The starting design is a 126-residue nanobody (VHH) that rests all three of its CDR loops against the UPF0235 protein K1000chlam4_01067 from Chlamydiota.

The target sequence, possibly one domain of that protein, is: MLRQTDQGIILSIKVIPKASQNKIVGWEEEFLKIRVAAPPDKGAANRELIRFLARELEIPQREVIILKGETSRKKEILLPTYIAQKIP

The starting nanobody is: QVQLQESGGGLVQAGGSLTLSCAVSGLSFDNTTLGWFRQAPGKEREFVAAIITFLGLTYYTDSVKGRFTISRDNAKNTVFLQMNSLKPEDTAVYYCAADERARVRLTGKEEGYKYWGQGTQVTVSS

Co-folded model of the target and the binder:
Amino acid sequence: MLRQTDQGIILSIKVIPKASQNKIVGWEEEFLKIRVAAPPDKGAANRELIRFLARELEIPQREVIILKGETSRKKEILLPTYIAQKIP
Amino acid sequence: QVQLQESGGGLVQAGGSLTLSCAVSGLSFDNTTLGWFRQAPGKEREFVAAIITFLGLTYYTDSVKGRFTISRDNAKNTVFLQMNSLKPEDTAVYYCAADERARVRLTGKEEGYKYWGQGTQVTVSS
Repeated sequence: MLRQTDQGIILSIKVIPKASQNKIVGWEEEFLKIRVAAPPDKGAANRELIRFLARELEIPQREVIILKGETSRKKEILLPTYIAQKIP
Repeated sequence: QVQLQESGGGLVQAGGSLTLSCAVSGLSFDNTTLGWFRQAPGKEREFVAAIITFLGLTYYTDSVKGRFTISRDNAKNTVFLQMNSLKPEDTAVYYCAADERARVRLTGKEEGYKYWGQGTQVTVSS
């Protein structure tokens, strides 16, 4: 699920760790499934997830924030408001 | 390998409507930026509309907001541009463009798109 708030865009994702490559798989119900090429260790997978999303959207890594589920495969990610408002 | 083919162009009277289609082969719409650009005679190619597929976010240049709608059909690997309330200044060759990544910063710029179609002519008579 993708929600717009006054603090930014909240993206609900489900992480699939230990993948051979990073990949946006697609939506399953309310979650965007993302394969992450990192071990399931919570620090490594989270850092790789942030790096991957930031690269795919071409935004700074510091603007990709895990709001909920830091130790869970189901996470809420905060993205900056300008993604929805920006005319590139 | 990756190929984009536009269709649906033609001659239409001002105030009319037209739907452009772009068939994309060799590229999955799972994480893709799809765009439409246009080039009028003697002018630079300009951004019209784009969609970032996995977020469902759409972008439009100001002159087409409220009149044009970008959409896609993932099963058919096809992107569309519905053009309503057409004006003579919409006359141009329309190009479909795609990139393998959701480059938000470059969505309105030609540099953000690796793959391009050959174009389809839209002519709006007054």

Numbering is sequential along each chain and follows no antibody scheme. All structures and binding outcomes here are computational estimates, and none has been measured.

In the binder's CDR2, Phe54 lies against target Ile24, Leu32 and Leu57, and Leu55 against target Leu2 and Leu11. The binder's own Leu57 and Tyr59 cover target Ile83, Ala84 and Ile87. CDR3 runs along target residues 55 to 58, with Arg103 and Arg105 forming salt bridges to target Glu58, while Asn31 in CDR1 touches target Ile24 and hydrogen-bonds to target Glu56. Each trial alters the best design so far, called the parent sequence, and is compared with it.

Under the first replacement, Glu110Leu in CDR3, predicted affinity for the target holds steady. Neither side chain keeps a lasting contact with the target, which may be why exchanging a charge for a hydrophobic group matters so little. The starting design remains the parent sequence.

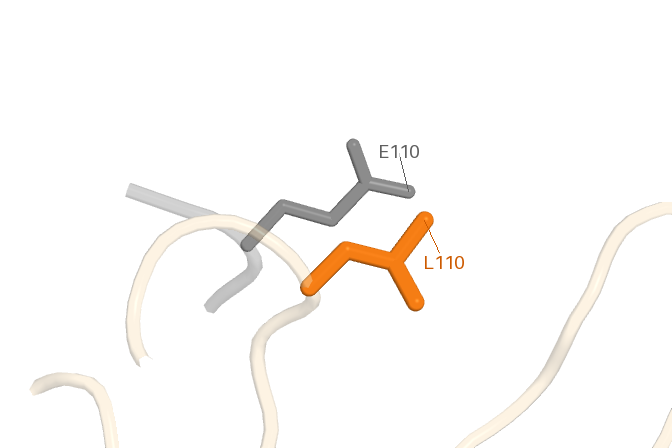
Glu110Leu is shown with the old side chain gray and the new one orange, while target residues, blue in the close-ups, are too distant to appear. Throughout, dashed lines are the polar contacts of just the one model drawn; the description keeps to bonds found in a majority of the models.

Against the parent sequence, Thr53Val in CDR2 likely wins on binding. A methyl takes the place of a hydroxyl, but neither residue engages the target directly. Elsewhere, binder Ala102 comes to rest on target Leu57, and binder Asn31 loses its hydrogen bond to target Glu56. These shifts do not clearly explain the gain, though an effect on loop shape is possible. Val53 is carried forward.

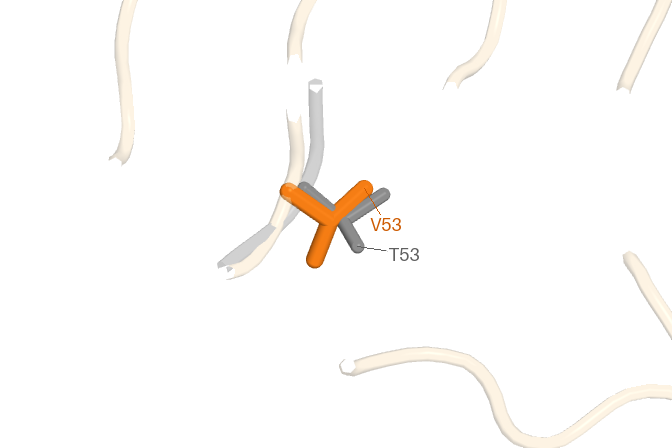
Thr53Val is shown with no target residue near enough to draw.

What Asp30Asn in CDR1 produces is essentially unaltered predicted binding. The aspartate only grazes target Ile24, Val25 and Gly26, whereas asparagine, whose amide can donate a hydrogen bond, bonds to the backbone of target Val25. That bond alone appears to add little, and the parent sequence stays as it is.

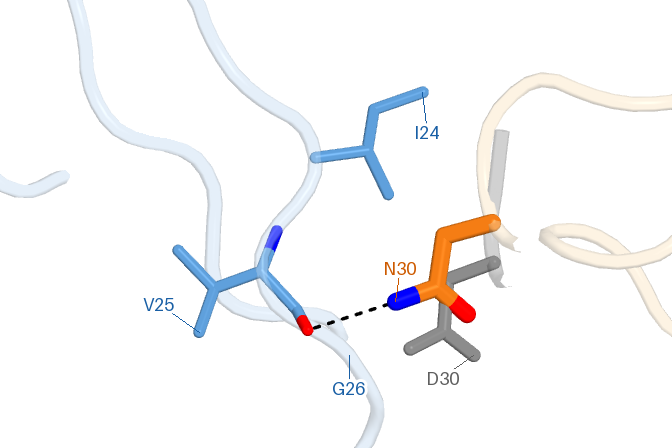
Asp30Asn is shown beside target Ile24, Val25 and Gly26.

Following Arg103Ser in CDR3, the complex is predicted to be less stable. The arginine lies along target Glu58 and pairs with its charge. Serine still hydrogen-bonds to that glutamate, but the salt bridge is gone, as is the one that binder Arg101 makes to it in the parent sequence. A neutral hydroxyl seems a poor substitute for a positive charge here, and Arg103 stays.

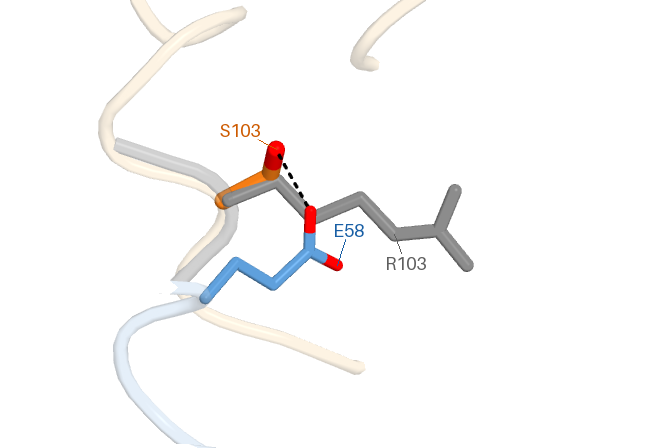
Arg103Ser is shown with target Glu58.

Under Leu55Ile in CDR2 together with Arg105Pro in CDR3, computed affinity falls sharply. Isoleucine meets target Leu2 and Leu11 just as leucine does, and binder Phe54 gains contact with target Glu56. Proline, however, gives up the hydrogen bond that Arg105 now makes to target Tyr82, and its ring may constrain the loop. The trial cannot apportion the loss, and neither replacement is kept.

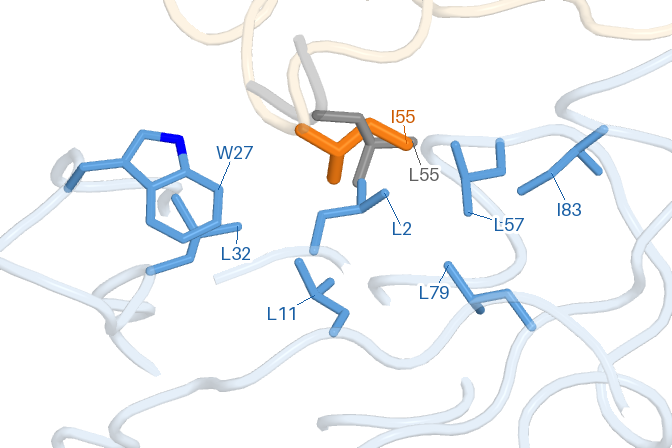
Leu55Ile is shown among target Leu2, Leu11, Trp27, Leu32, Leu57, Leu79 and Ile83.

Compared with the parent sequence, Ala102Trp in CDR3 likely loses on binding by a wide margin. The alanine sits against target Leu57 while its backbone hydrogen-bonds to that of target Glu56. The variant cannot be placed reliably, so its contacts are unknown, but such a close approach of main chains probably leaves no room for an indole ring. Ala102 is retained.

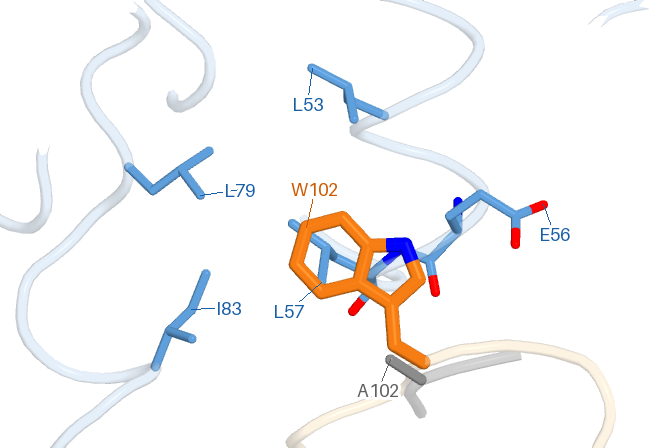
Ala102Trp is laid onto the parent's pose, near target Leu53, Glu56, Leu57, Leu79 and Ile83.

What Arg103Phe produces in the model is weaker binding. The binder's new ring still lies against target Glu58 but cannot form a salt bridge, and binder Val104 loses contact with target Leu57. Taken with the serine result, this suggests that neither bulk nor a neutral hydrogen bond makes up for the charge. The parent sequence is unchanged.

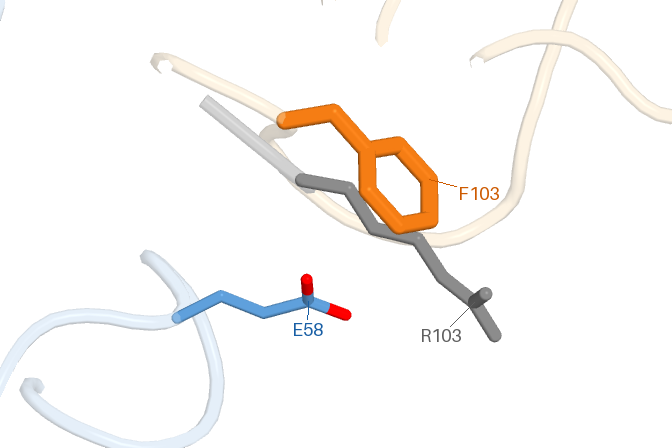
Arg103Phe is shown with target Glu58.

Following Leu55Tyr and Leu57Trp, both in the binder's CDR2, the modelled complex is far less stable. In the parent sequence, these leucines together cover target Leu2, Ile9, Leu11 and Ile83, and with the aromatic pair no dependable arrangement emerges. Larger, rigid rings may fit this aliphatic surface badly, though either one could be responsible. Both leucines stay.

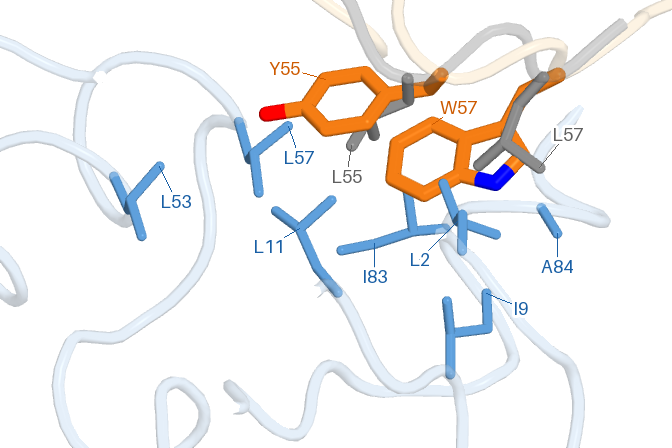
Binder Leu55Tyr and Leu57Trp are shown with target Leu2, Ile9, Leu11, Leu53, Leu57, Ile83 and Ala84.

Under Asp30Asn combined with Asn31Gln in CDR1, predicted affinity goes up. Asn30 again bonds to the backbone of target Val25 and now also leans on target Ile24. Where Asn31 only brushes target Ile24 and Glu56, glutamine packs against both, hydrogen-bonding to the isoleucine's backbone and to the glutamate. Framework Lys65 also meets target Lys86, despite their like charges. Because Asp30Asn alone ties, the gain seems to need glutamine's extra reach, by itself or in concert with Asn30. Both replacements enter the parent sequence.

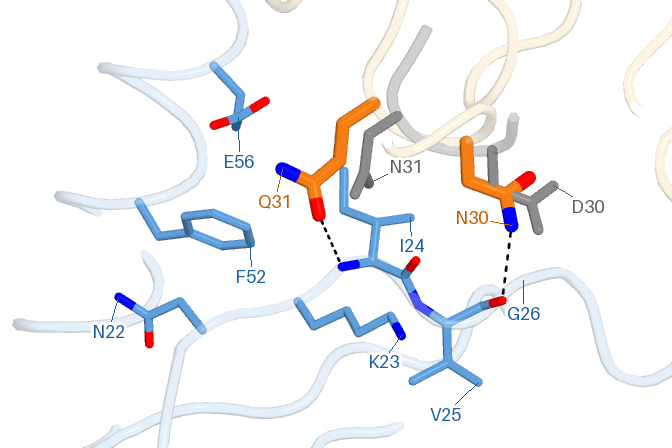
Asp30Asn and Asn31Gln are shown beside target Asn22 to Gly26, Phe52 and Glu56.

Against this new parent sequence, Phe54Asn in CDR2 likely loses heavily on binding. The phenyl ring nestles among target Ile24, Leu32 and Leu57, and the residue's backbone hydrogen-bonds to target Trp27. With asparagine, the binder's position becomes uncertain. A small polar amide presumably cannot fill this hydrophobic site, and the replacement is dropped.

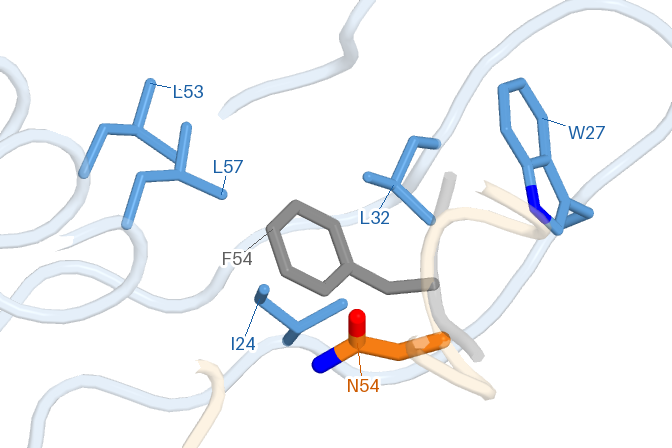
Phe54Asn is shown with target Ile24, Trp27, Leu32, Leu53 and Leu57.

What Phe54Tyr and Leu55Asp produce together is much weaker predicted binding. The binder's original residues span a nonpolar patch that includes target Leu2, Leu11, Ile24 and Leu32, and the variant yields no trustworthy structure for comparison. Burying a hydroxyl or a carboxylate there would probably be costly, but their effects cannot be separated. Neither is adopted.

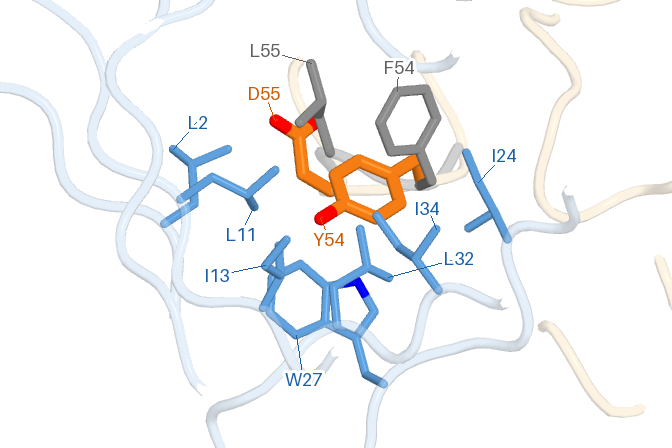
Phe54Tyr and Leu55Asp are laid onto the parent's pose, near target Leu2, Leu11, Ile13, Ile24, Trp27, Leu32 and Ile34.

Following Phe54Tyr paired with Arg103Gly, the complex is expected to be far less stable. Binder Tyr54 keeps the contact with target Ile24 and the backbone bond to target Trp27, but no longer packs against target Leu32 or Leu57. Binder Gly103 has no salt bridge and merely skims target Leu57 and Glu58, while binder Gln31 loses its packing against target Glu56. Both the hydrophobic and the charged site may contribute to the loss, and the pair is discarded.

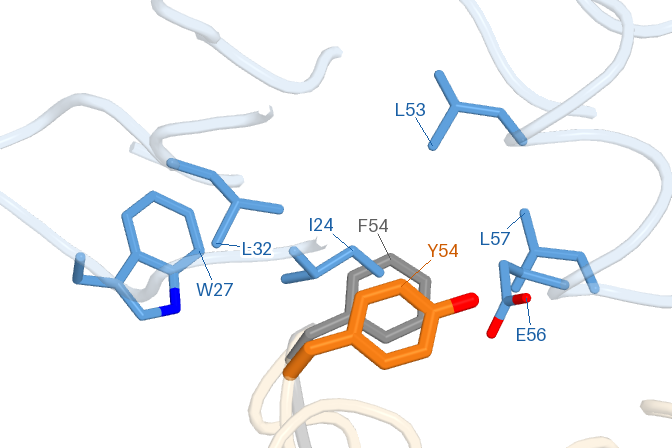
Phe54Tyr is shown with target Ile24, Trp27, Leu32, Leu53, Glu56 and Leu57.

Under Leu55Trp in CDR2 and Gly108Phe in CDR3, computed affinity drops steeply. Beforehand, the leucine rests on target Leu2 and Leu11, and the glycine lightly touches target Ile87. Afterwards, the binder has no well-defined placement. Added bulk at either site could be the cause, as could the loss of glycine's flexibility. The parent sequence stands.

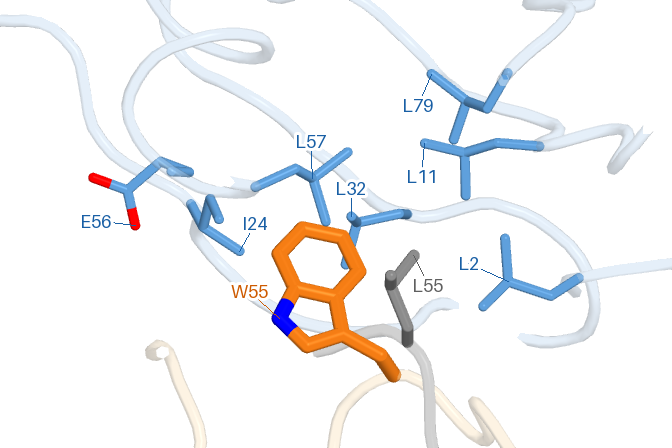
Leu55Trp is shown among target Leu2, Leu11, Ile24, Leu32, Glu56, Leu57 and Leu79.

Set against the parent sequence, Thr33Ser in CDR1 likely wins on binding. Neither residue holds a contact with the target. However, binder Val104 gains a main-chain hydrogen bond with target Leu57, and binder Lys65 stops pressing on target Lys86. Removing a methyl may let the loops settle differently, although the contacts offer no direct explanation. Ser33 is carried forward.

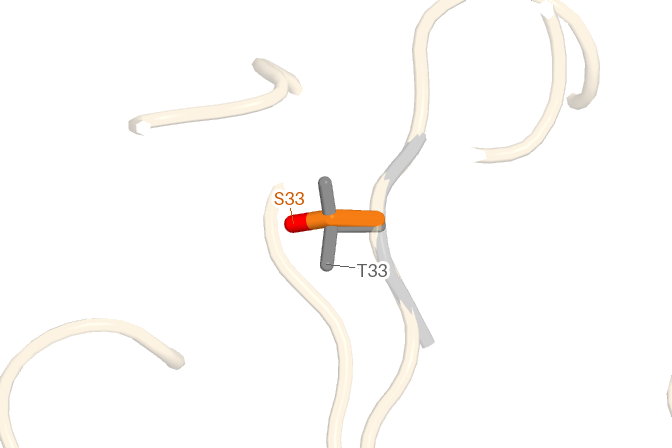
Thr33Ser is shown with no target residue within drawing range.

What Phe54Leu and Leu55Ile in CDR2 produce is far weaker modelled binding. Ile55 preserves the contacts with target Leu2 and Leu11. Leu54 touches target Ile24 and Glu56, but loses target Leu32 and Leu57 along with the backbone bond to target Trp27. In CDR1, Asn30 comes away from target Ile24, and Gln31 loses its hydrogen bonds to the target. The contacts point toward the missing ring, yet Leu55Ile also figures in an earlier large loss and cannot be cleared. Neither replacement is kept.

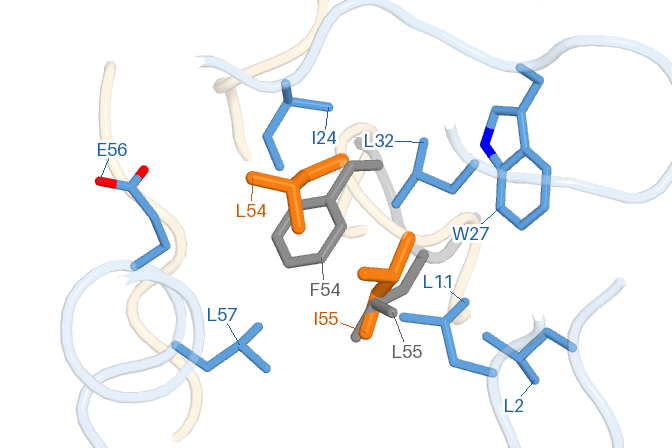
Phe54Leu and Leu55Ile are shown with target Leu2, Leu11, Ile24, Trp27, Leu32, Glu56 and Leu57.

Following Arg105Gly in CDR3, the predicted complex is much less stable. Arginine lies against target Tyr82 and hydrogen-bonds to it, whereas glycine makes no persistent contact. Binder Phe47 and Tyr59 also leave target Ile87, and binder Arg101 loses its bond to the backbone of target Arg55. New contacts, of binder Tyr59 with target Lys86 and binder Arg103 with target Leu57, evidently do not compensate. Arg105 may therefore anchor this edge of the interface, which would also fit the proline trial, and it is retained.

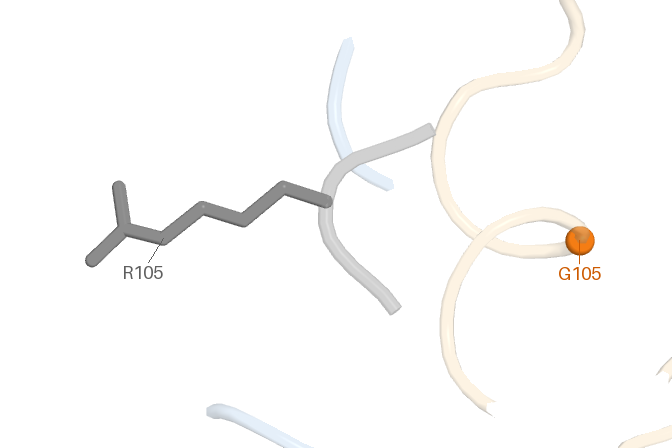
Arg105Gly is shown with the old binder laid onto the new pose and no target residue close enough to draw.

Under Leu34Met in CDR1, predicted affinity stays about level. Neither side chain makes sustained contact with the target, and one hydrophobic residue probably stands in adequately for another of similar size. The parent sequence keeps Leu34.

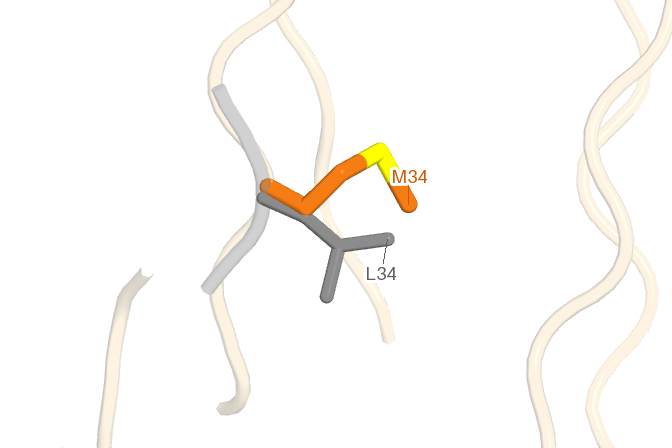
Leu34Met is shown with the target too distant to appear.

The best design overall carries Asp30Asn, Asn31Gln, Thr33Ser and Thr53Val, and it is predicted to bind far better than the starting nanobody, through a confidently modelled interface.

Its sequence is: QVQLQESGGGLVQAGGSLTLSCAVSGLSFNQTSLGWFRQAPGKEREFVAAIIVFLGLTYYTDSVKGRFTISRDNAKNTVFLQMNSLKPEDTAVYYCAADERARVRLTGKEEGYKYWGQGTQVTVSS

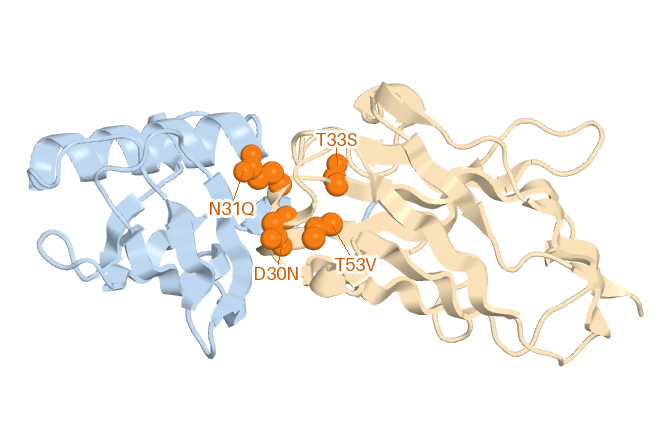
The whole final complex is shown with the target pale blue, the binder pale orange and the side chains that differ from the start as orange spheres.

Against this target, the predictions favor a binder that combines closely fitted hydrophobic side chains in CDR2 with positive ones in CDR3. Binder position 54 is best served by phenylalanine, lying among target Ile24, Leu32 and Leu57. Leucines at binder positions 55 and 57 suit the surface formed by target Leu2, Leu11, Ile83 and Ala84, although their alternatives appear only in paired replacements. In CDR3, the preference is for a small alanine at 102, where the main chains meet, for arginine at 103 opposite target Glu58, and for arginine at 105 against target Tyr82. In CDR1, the amides of Asn30 and Gln31 reach the backbone of target Val25 and Ile24, with Gln31 also engaging target Glu56. Binder Ser33 and Val53 are favored as well, apparently for indirect reasons.

The predictions argue against a small polar residue at binder position 54, a bulky one at 102, and the loss of either arginine at 103 or 105. With less certainty about the individual cause, they also discourage tyrosine or leucine at 54, and the introduction of aromatic bulk, charge or different branching where the CDR2 leucines meet the target's hydrophobic surface.